Q: How can an antibody grip a mostly helical site where methionines and leucines are mixed with polar side chains and short loops? It has to cover the greasy groups while giving the polar ones partners to replace water. The target is a DUF1858 domain-containing protein from Lactobacillales.

Target sequence: MNNTIDLSQPVANLLDKNPELLELLVELGFAPLANPQMRETVGRQVSLIQGAAMHGLPIEKIRDILVANGYEVTGLGE

Starting antibody Fv: VH: QVQLVQSGAEVKKPGASVKVSCKASGYTSTDAVSHWVRQAPGQGLEYMGWIILDNGLTNYAQKFQGRVTMTRDTSISTVYMEVRRLRSDDTAVYYCATYTYNYFVWGQGTLVTVSS VL: DIVMTQSPSSLSASVGDRVTITCRASQNINNFLHWYQHEPGKAPKLLIYAADNLEGGVTSRFSGSGSGTDFTLTISTLQPEDFATYYCLQSYPLIMTFGGGTKVDIK

A: That takes a match of both shape and hydrogen bonding. Every structure and outcome here is computed, and none comes from measurement. Numbering is sequential along each chain. Binder residues carry VH or VL, and unlabelled residues belong to the target.

Q: The first design has VH N102S and VL S91T. The asparagine, in CDR-H3, rests against target P58, while the serine, in CDR-L3, touches and hydrogen-bonds to H55. What happens?

A: It ranks better than the start and becomes the best design so far. The threonine keeps the H55 interactions, and the new serine only grazes P58. These contacts do not explain the gain, and either mutation could be responsible.

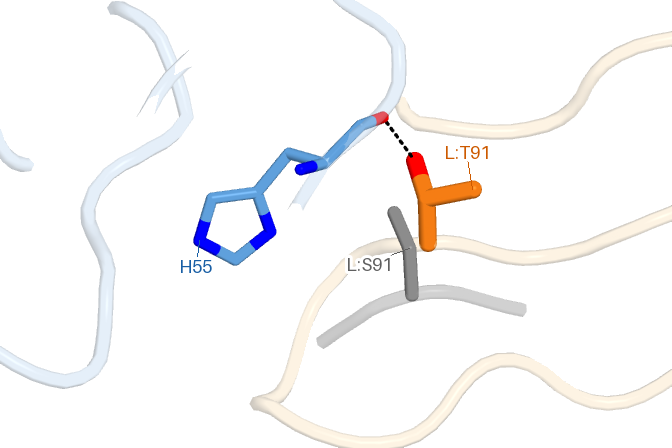
VL S91T beside target H55, with the old side chain gray, the new one orange and the target blue. Only one of the repeated predictions is pictured each time, with dashes for its possible hydrogen bonds; the text counts only contacts that most of the models share.

Q: What about adding VH V33Q and VH Y101H? The CDR-H1 valine sits on A53 and M54. The CDR-H3 tyrosine contacts I49, I59 and L76, and bonds backbone to backbone with I59.

A: Predicted affinity is far lower, and no reliable binding pose emerges. A polar glutamine may suit the nonpolar patch poorly, though the histidine could also contribute.

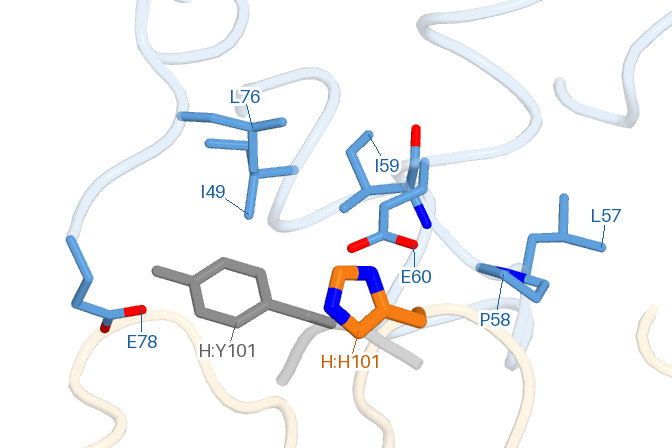
VH Y101H, overlaid on the earlier pose, near target I49, I59 and L76.

Q: Suppose that tyrosine changes through VH Y101I, alongside VL Y49R at a framework contact with P58 and VL P93E, where proline just brushes H55.

A: This is a far better predicted binder, and all three mutations carry forward. The isoleucine keeps the I59 backbone bond and lies against I59 and E60, while VH Y99 gains a hydrogen bond to the G56 backbone. The arginine and glutamate hardly reach the target, so the source of the gain is unclear.

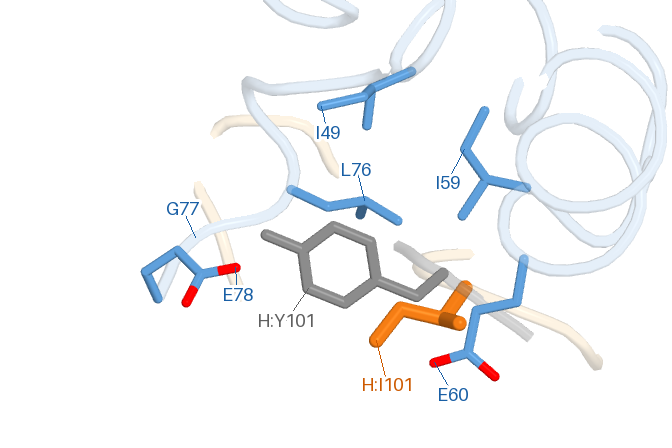
VH Y101I among target I49, I59, E60 and L76.

Q: VH Y99 lies against A53, G56 and L57, bonding to the backbones of the latter two, and VL Y92 touches A31. How do VH Y99F and VL Y92G fare?

A: The pair is computed to be strongly unfavorable. Phenylalanine, lacking the hydroxyl, loses both bonds, and glycine scarcely meets A31. The bonds from VH D31 to Q50 and VH I101 to I59 also disappear. The hydroxyl may help anchor CDR-H3, but its effect is not isolated.

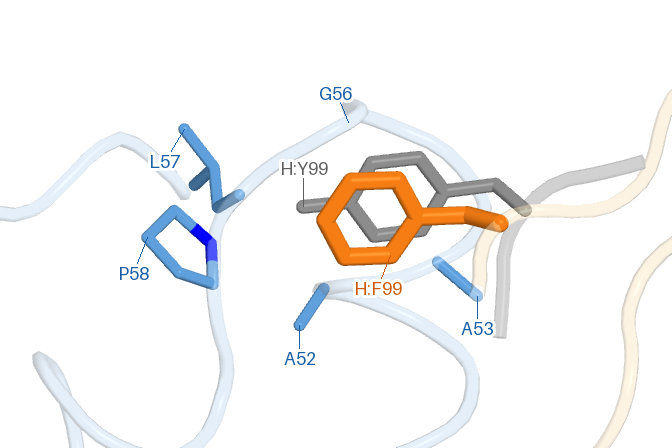
VH Y99F with target A53, G56 and L57.

Q: And VH V33A with VH N55L? The valine covers A53 and M54, and the CDR-H2 asparagine bonds to the Q45 backbone.

A: The design ranks far worse, and its placement is uncertain. Alanine probably underfills the valine's space, and leucine's side chain cannot make the hydrogen bond.

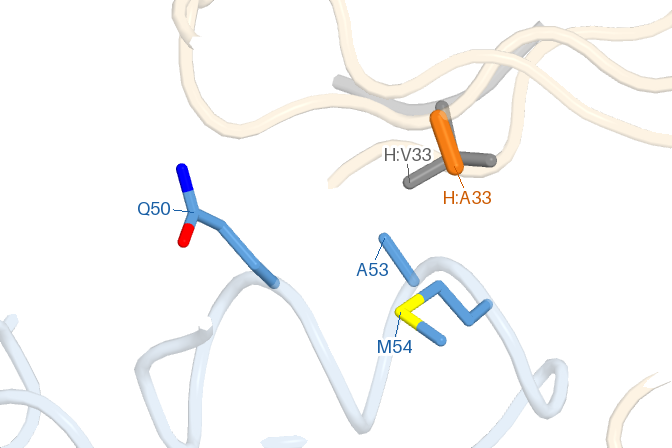
VH V33A facing target Q50, A53 and M54.

Q: VH I52 contacts Q50 and M54, and VL L94 contacts P32 and M38. What comes of VH I52Y plus VL L94R?

A: A much poorer predicted binder results, with no dependable model of the complex. Both positions meet methionines, where a bulky ring or a charge may be hard to accommodate.

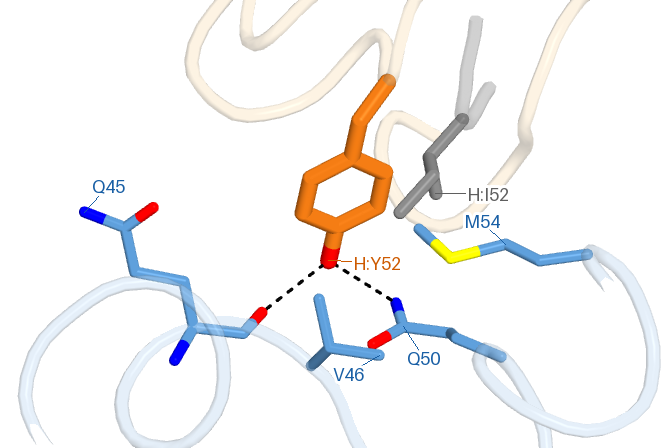
VH I52Y near target V46, Q50 and M54.

Q: Take VH V33I, over A53 and M54, together with VH Y99H, at the tyrosine that bonds to G56 and L57.

A: Predicted affinity is much lower, and the pose is unresolved. Isoleucine might crowd the helix, or the shorter histidine might fail to reach the loop's backbone.

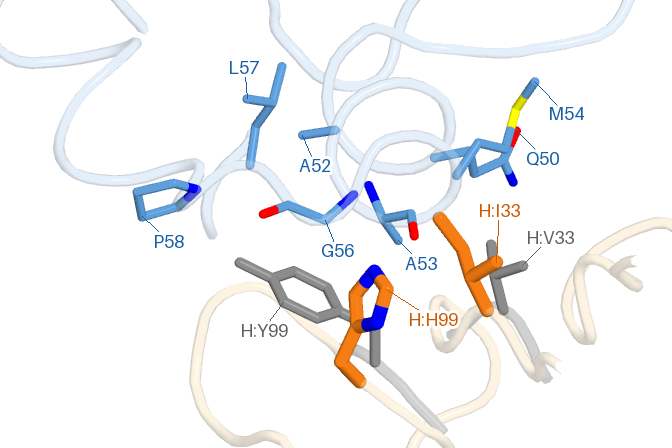
VH Y99H and VH V33I, overlaid on the earlier pose, with target A53, M54, G56 and L57.

Q: Another design combines VH D31F, VH T100N and VL Y92M. The aspartate touches I49 and Q50 and bonds to Q50, the threonine skims A53, and the tyrosine meets A31. How does it compare?

A: It ranks worse than the best design so far. Methionine still meets A31, but neither new VH residue holds a steady contact. VH F104 picks up G56 as VH S102 lets go of P58. Losing the aspartate's interactions is one plausible cost.

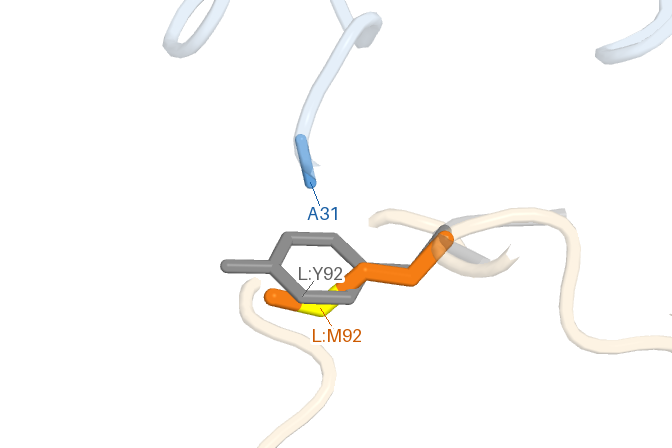
VL Y92M next to target A31.

Q: What if VH D31N, VH V33G and VL Y92N change the residues on I49 and Q50, on A53 and M54, and on A31, respectively?

A: Together they are computed to be highly unfavorable, leaving no trustworthy pose. Stripping away the valine side chain and the tyrosine ring probably removes useful nonpolar surface.

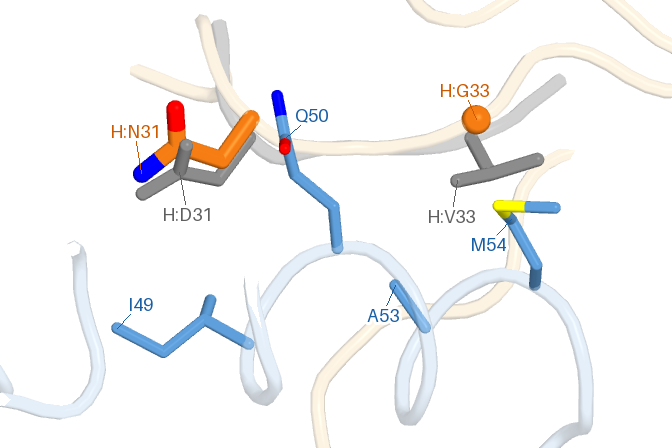
VH D31N and VH V33G beside target I49, Q50, A53 and M54.

Q: VH L57 leans on Q45, and VL F32, in CDR-L1, spans target L28, G29 and L57. What do VH L57T and VL F32L do?

A: They make a far poorer predicted binder that cannot be placed with confidence. Both side chains shrink, so lost packing is a reasonable guess.

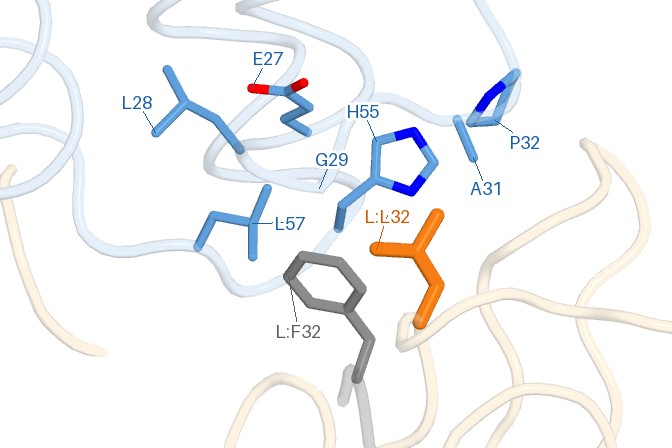
VL F32L with target L28, G29, H55 and L57.

Q: How about VH L57H at that Q45 contact, with VL Y92F at the A31 contact?

A: This ranks far worse, again without a clear pose. The earlier contacts show no bond from this tyrosine's hydroxyl and do not explain so large a drop.

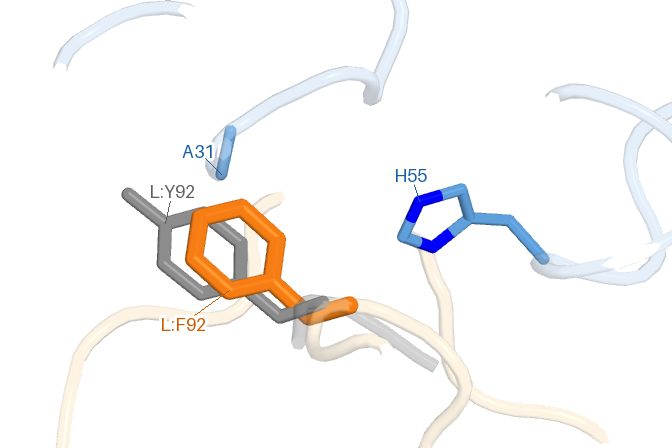
VL Y92F near target A31 and H55.

Q: VL T91 bonds to H55 through its backbone, and VL E93 only brushes H55. What follows from VL T91S and VL E93V?

A: Predicted affinity is far lower. Serine actually adds packing and a hydrogen bond with H55, but VH I52 loses M54 and VL F32 loses L28. The mutations may shift how the antibody sits, outweighing the local gain.

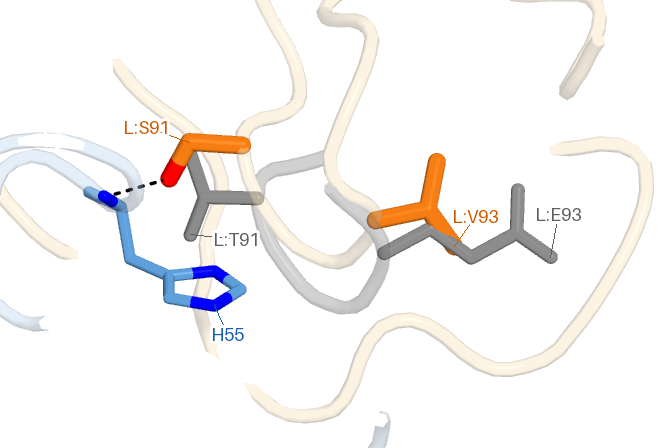
VL T91S and VL E93V beside target H55.

Q: Consider VH Y99H, VL L94I and VL M96Q. The tyrosine bonds to G56 and L57, the leucine touches P32 and M38, and the methionine rests on H55.

A: The combination is computed to be very unfavorable, and its geometry is uncertain. Histidine may again miss the backbone bonds, while altered branching and added polarity could disturb CDR-L3 packing.

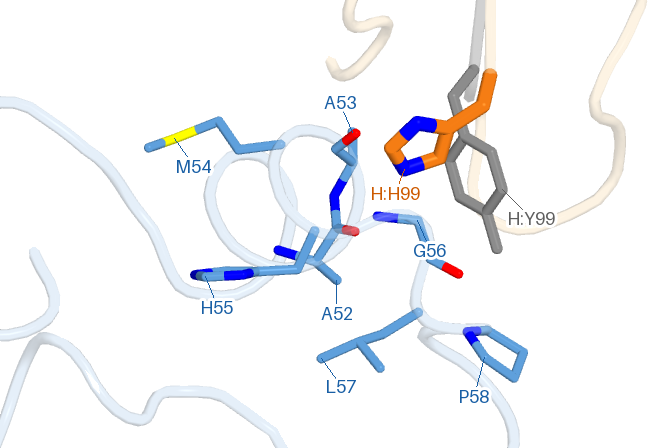
VH Y99H, overlaid on the earlier pose, near target A53, H55, G56 and L57.

Q: What of VL F32M, replacing the ring on L28, G29 and L57, plus VL Y92W, replacing the one on A31?

A: It is a poorer predicted binder. Tryptophan reaches G29 as well as A31, its backbone bonds to H55, and VL N30 bonds to the E27 backbone. Methionine loses L28, however, which may matter more than those additions.

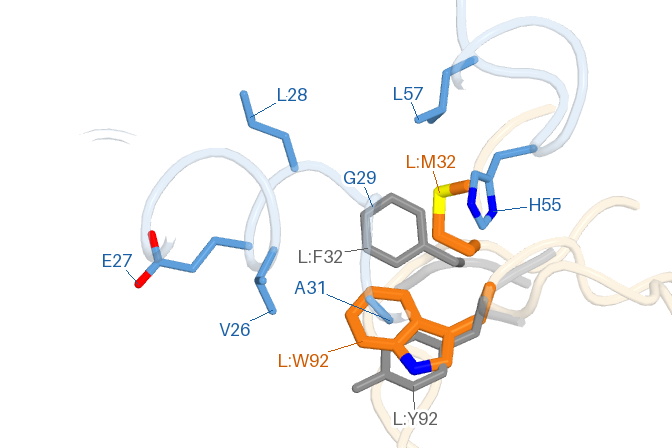
VL Y92W and VL F32M among target E27, L28, G29, A31 and H55.

Q: VH I101 touches I59 and E60 and pairs with the I59 backbone. How does VH I101N do with VL F32L, at the ring covering L28, G29 and L57?

A: The design ranks far worse. Asparagine loses I59 and only skims E60, while leucine retains just G29, although VH Y99 gains A52. Thinner packing in both chains and the missing backbone bond are likely causes.

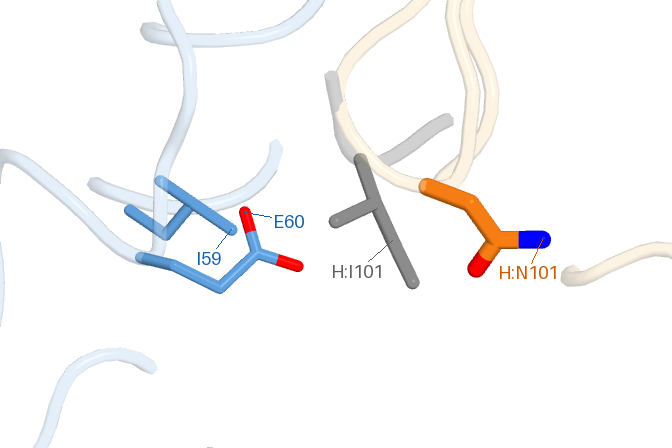
VH I101N with target I59 and E60.

Q: And if VH I101Y and VL T91S restore the starting residues at the contact with I59 and E60 and the bond to H55?

A: Predicted affinity is about unchanged, so the best design so far stays. Both backbone bonds persist, and tyrosine touches I49, I59 and L76. VL R49 gains a bond to the G56 backbone, and VH S102 loses P58. Unless the two reversions offset each other, this suggests that the earlier large gain owes more to VL Y49R or VL P93E, and that VL E93V is the costly member of its pair.

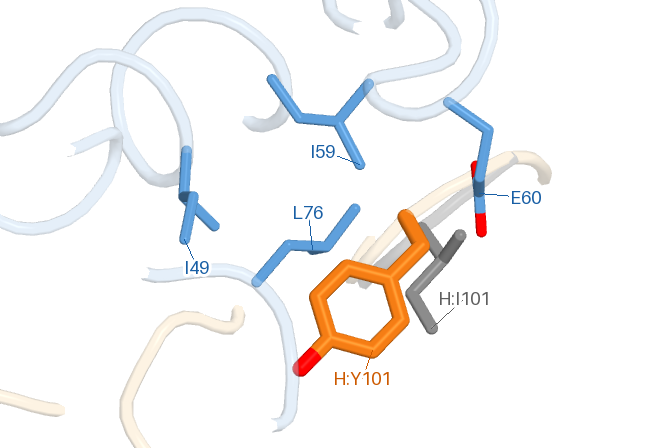
VH I101Y near target I49, I59, E60 and L76.

Q: Neither VH T28 nor VH Y103 has a steady target contact. What is the result of VH T28I with VH Y103N?

A: Predicted affinity is higher, making this the best design so far. Neither new residue engages the target. VH S102 loses P58, and VL R49 comes near the similarly charged K61, so the contacts offer no explanation. An indirect effect on loop shape is possible.

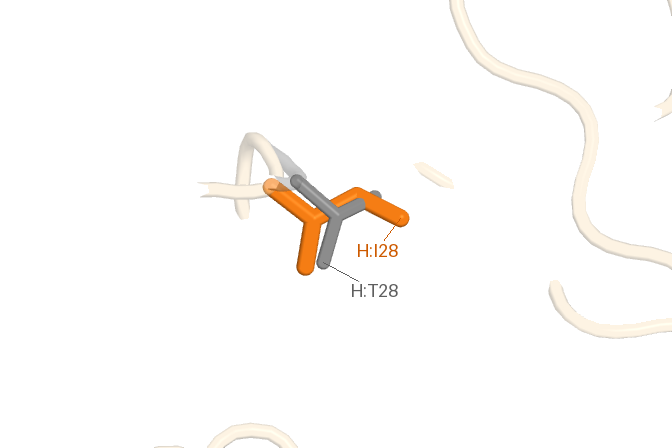
VH T28I, with no target residue close enough to draw.

Q: VH H35 bonds to the A53 backbone and touches M54, while VH I101 holds I59 and E60. How do VH H35W and VH I101W rank?

A: They rank far worse and give no credible pose. Since VH position 101 can accommodate tyrosine, crowding and a lost bond at VH position 35 seem the likelier cause, though neither mutation appears alone.

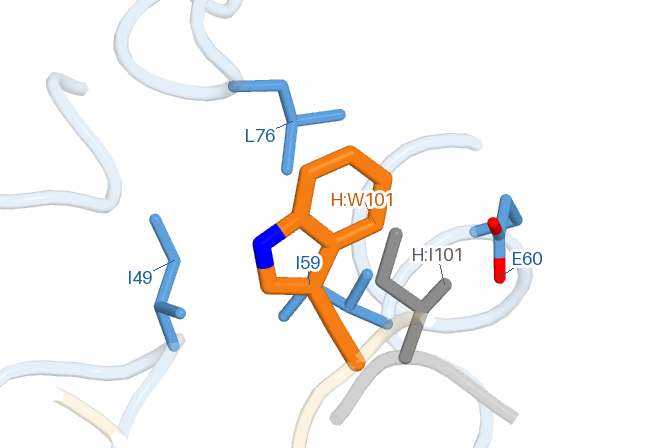
VH I101W beside target I49, I59, E60 and L76.

Q: Which design is best overall?

A: It carries VH T28I, VH Y101I, VH N102S and VH Y103N, with VL Y49R, VL S91T and VL P93E. It ranks far better than the start, and its interface is modelled with confidence.

Final sequences: VH: QVQLVQSGAEVKKPGASVKVSCKASGYISTDAVSHWVRQAPGQGLEYMGWIILDNGLTNYAQKFQGRVTMTRDTSISTVYMEVRRLRSDDTAVYYCATYTISNFVWGQGTLVTVSS VL: DIVMTQSPSSLSASVGDRVTITCRASQNINNFLHWYQHEPGKAPKLLIRAADNLEGGVTSRFSGSGSGTDFTLTISTLQPEDFATYYCLQTYELIMTFGGGTKVDIK

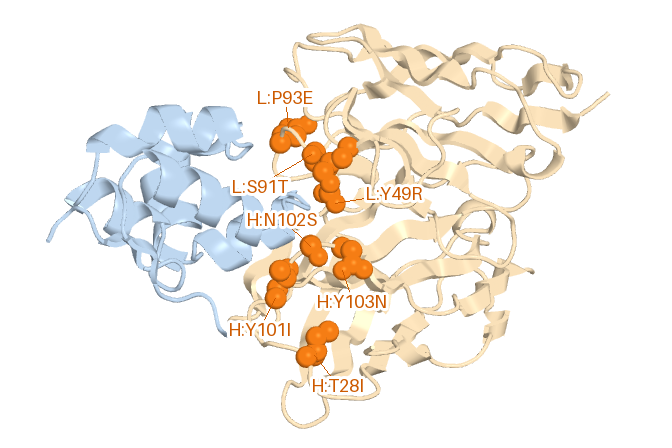
The whole final complex, with the target pale blue, the binder pale orange and side chains that differ from the start as orange spheres.

Q: What does this target want from a binder?

A: The predictions favor close nonpolar packing around A53 and M54, with a compact valine at VH position 33 and with VH W50, VH I52 and VL L94 around the methionine. They also favor hydrogen bonds to the target's backbone: VH H35 to A53, VH N55 to Q45, and VH Y99 to G56 and L57. VH position 101 pairs with the I59 backbone and appears to accept isoleucine or tyrosine. VH D31 and VH D54 give Q50 polar partners.

On the other chain, the favored arrangement puts the VL F32 ring on L28 and G29, VL Y92 on A31, and VL M96 and the VL T91 backbone at H55. VL R49 and VL E93 seem worth keeping despite their sparse contacts.

The predictions disfavor designs that resize VH V33, replace VH Y99 or VL F32, or put larger rings beside M54 at VH positions 35 and 52. Each of those mutations comes with others, so these are inferences. Extra contacts elsewhere do not reliably make up for disturbing this packing and these backbone bonds.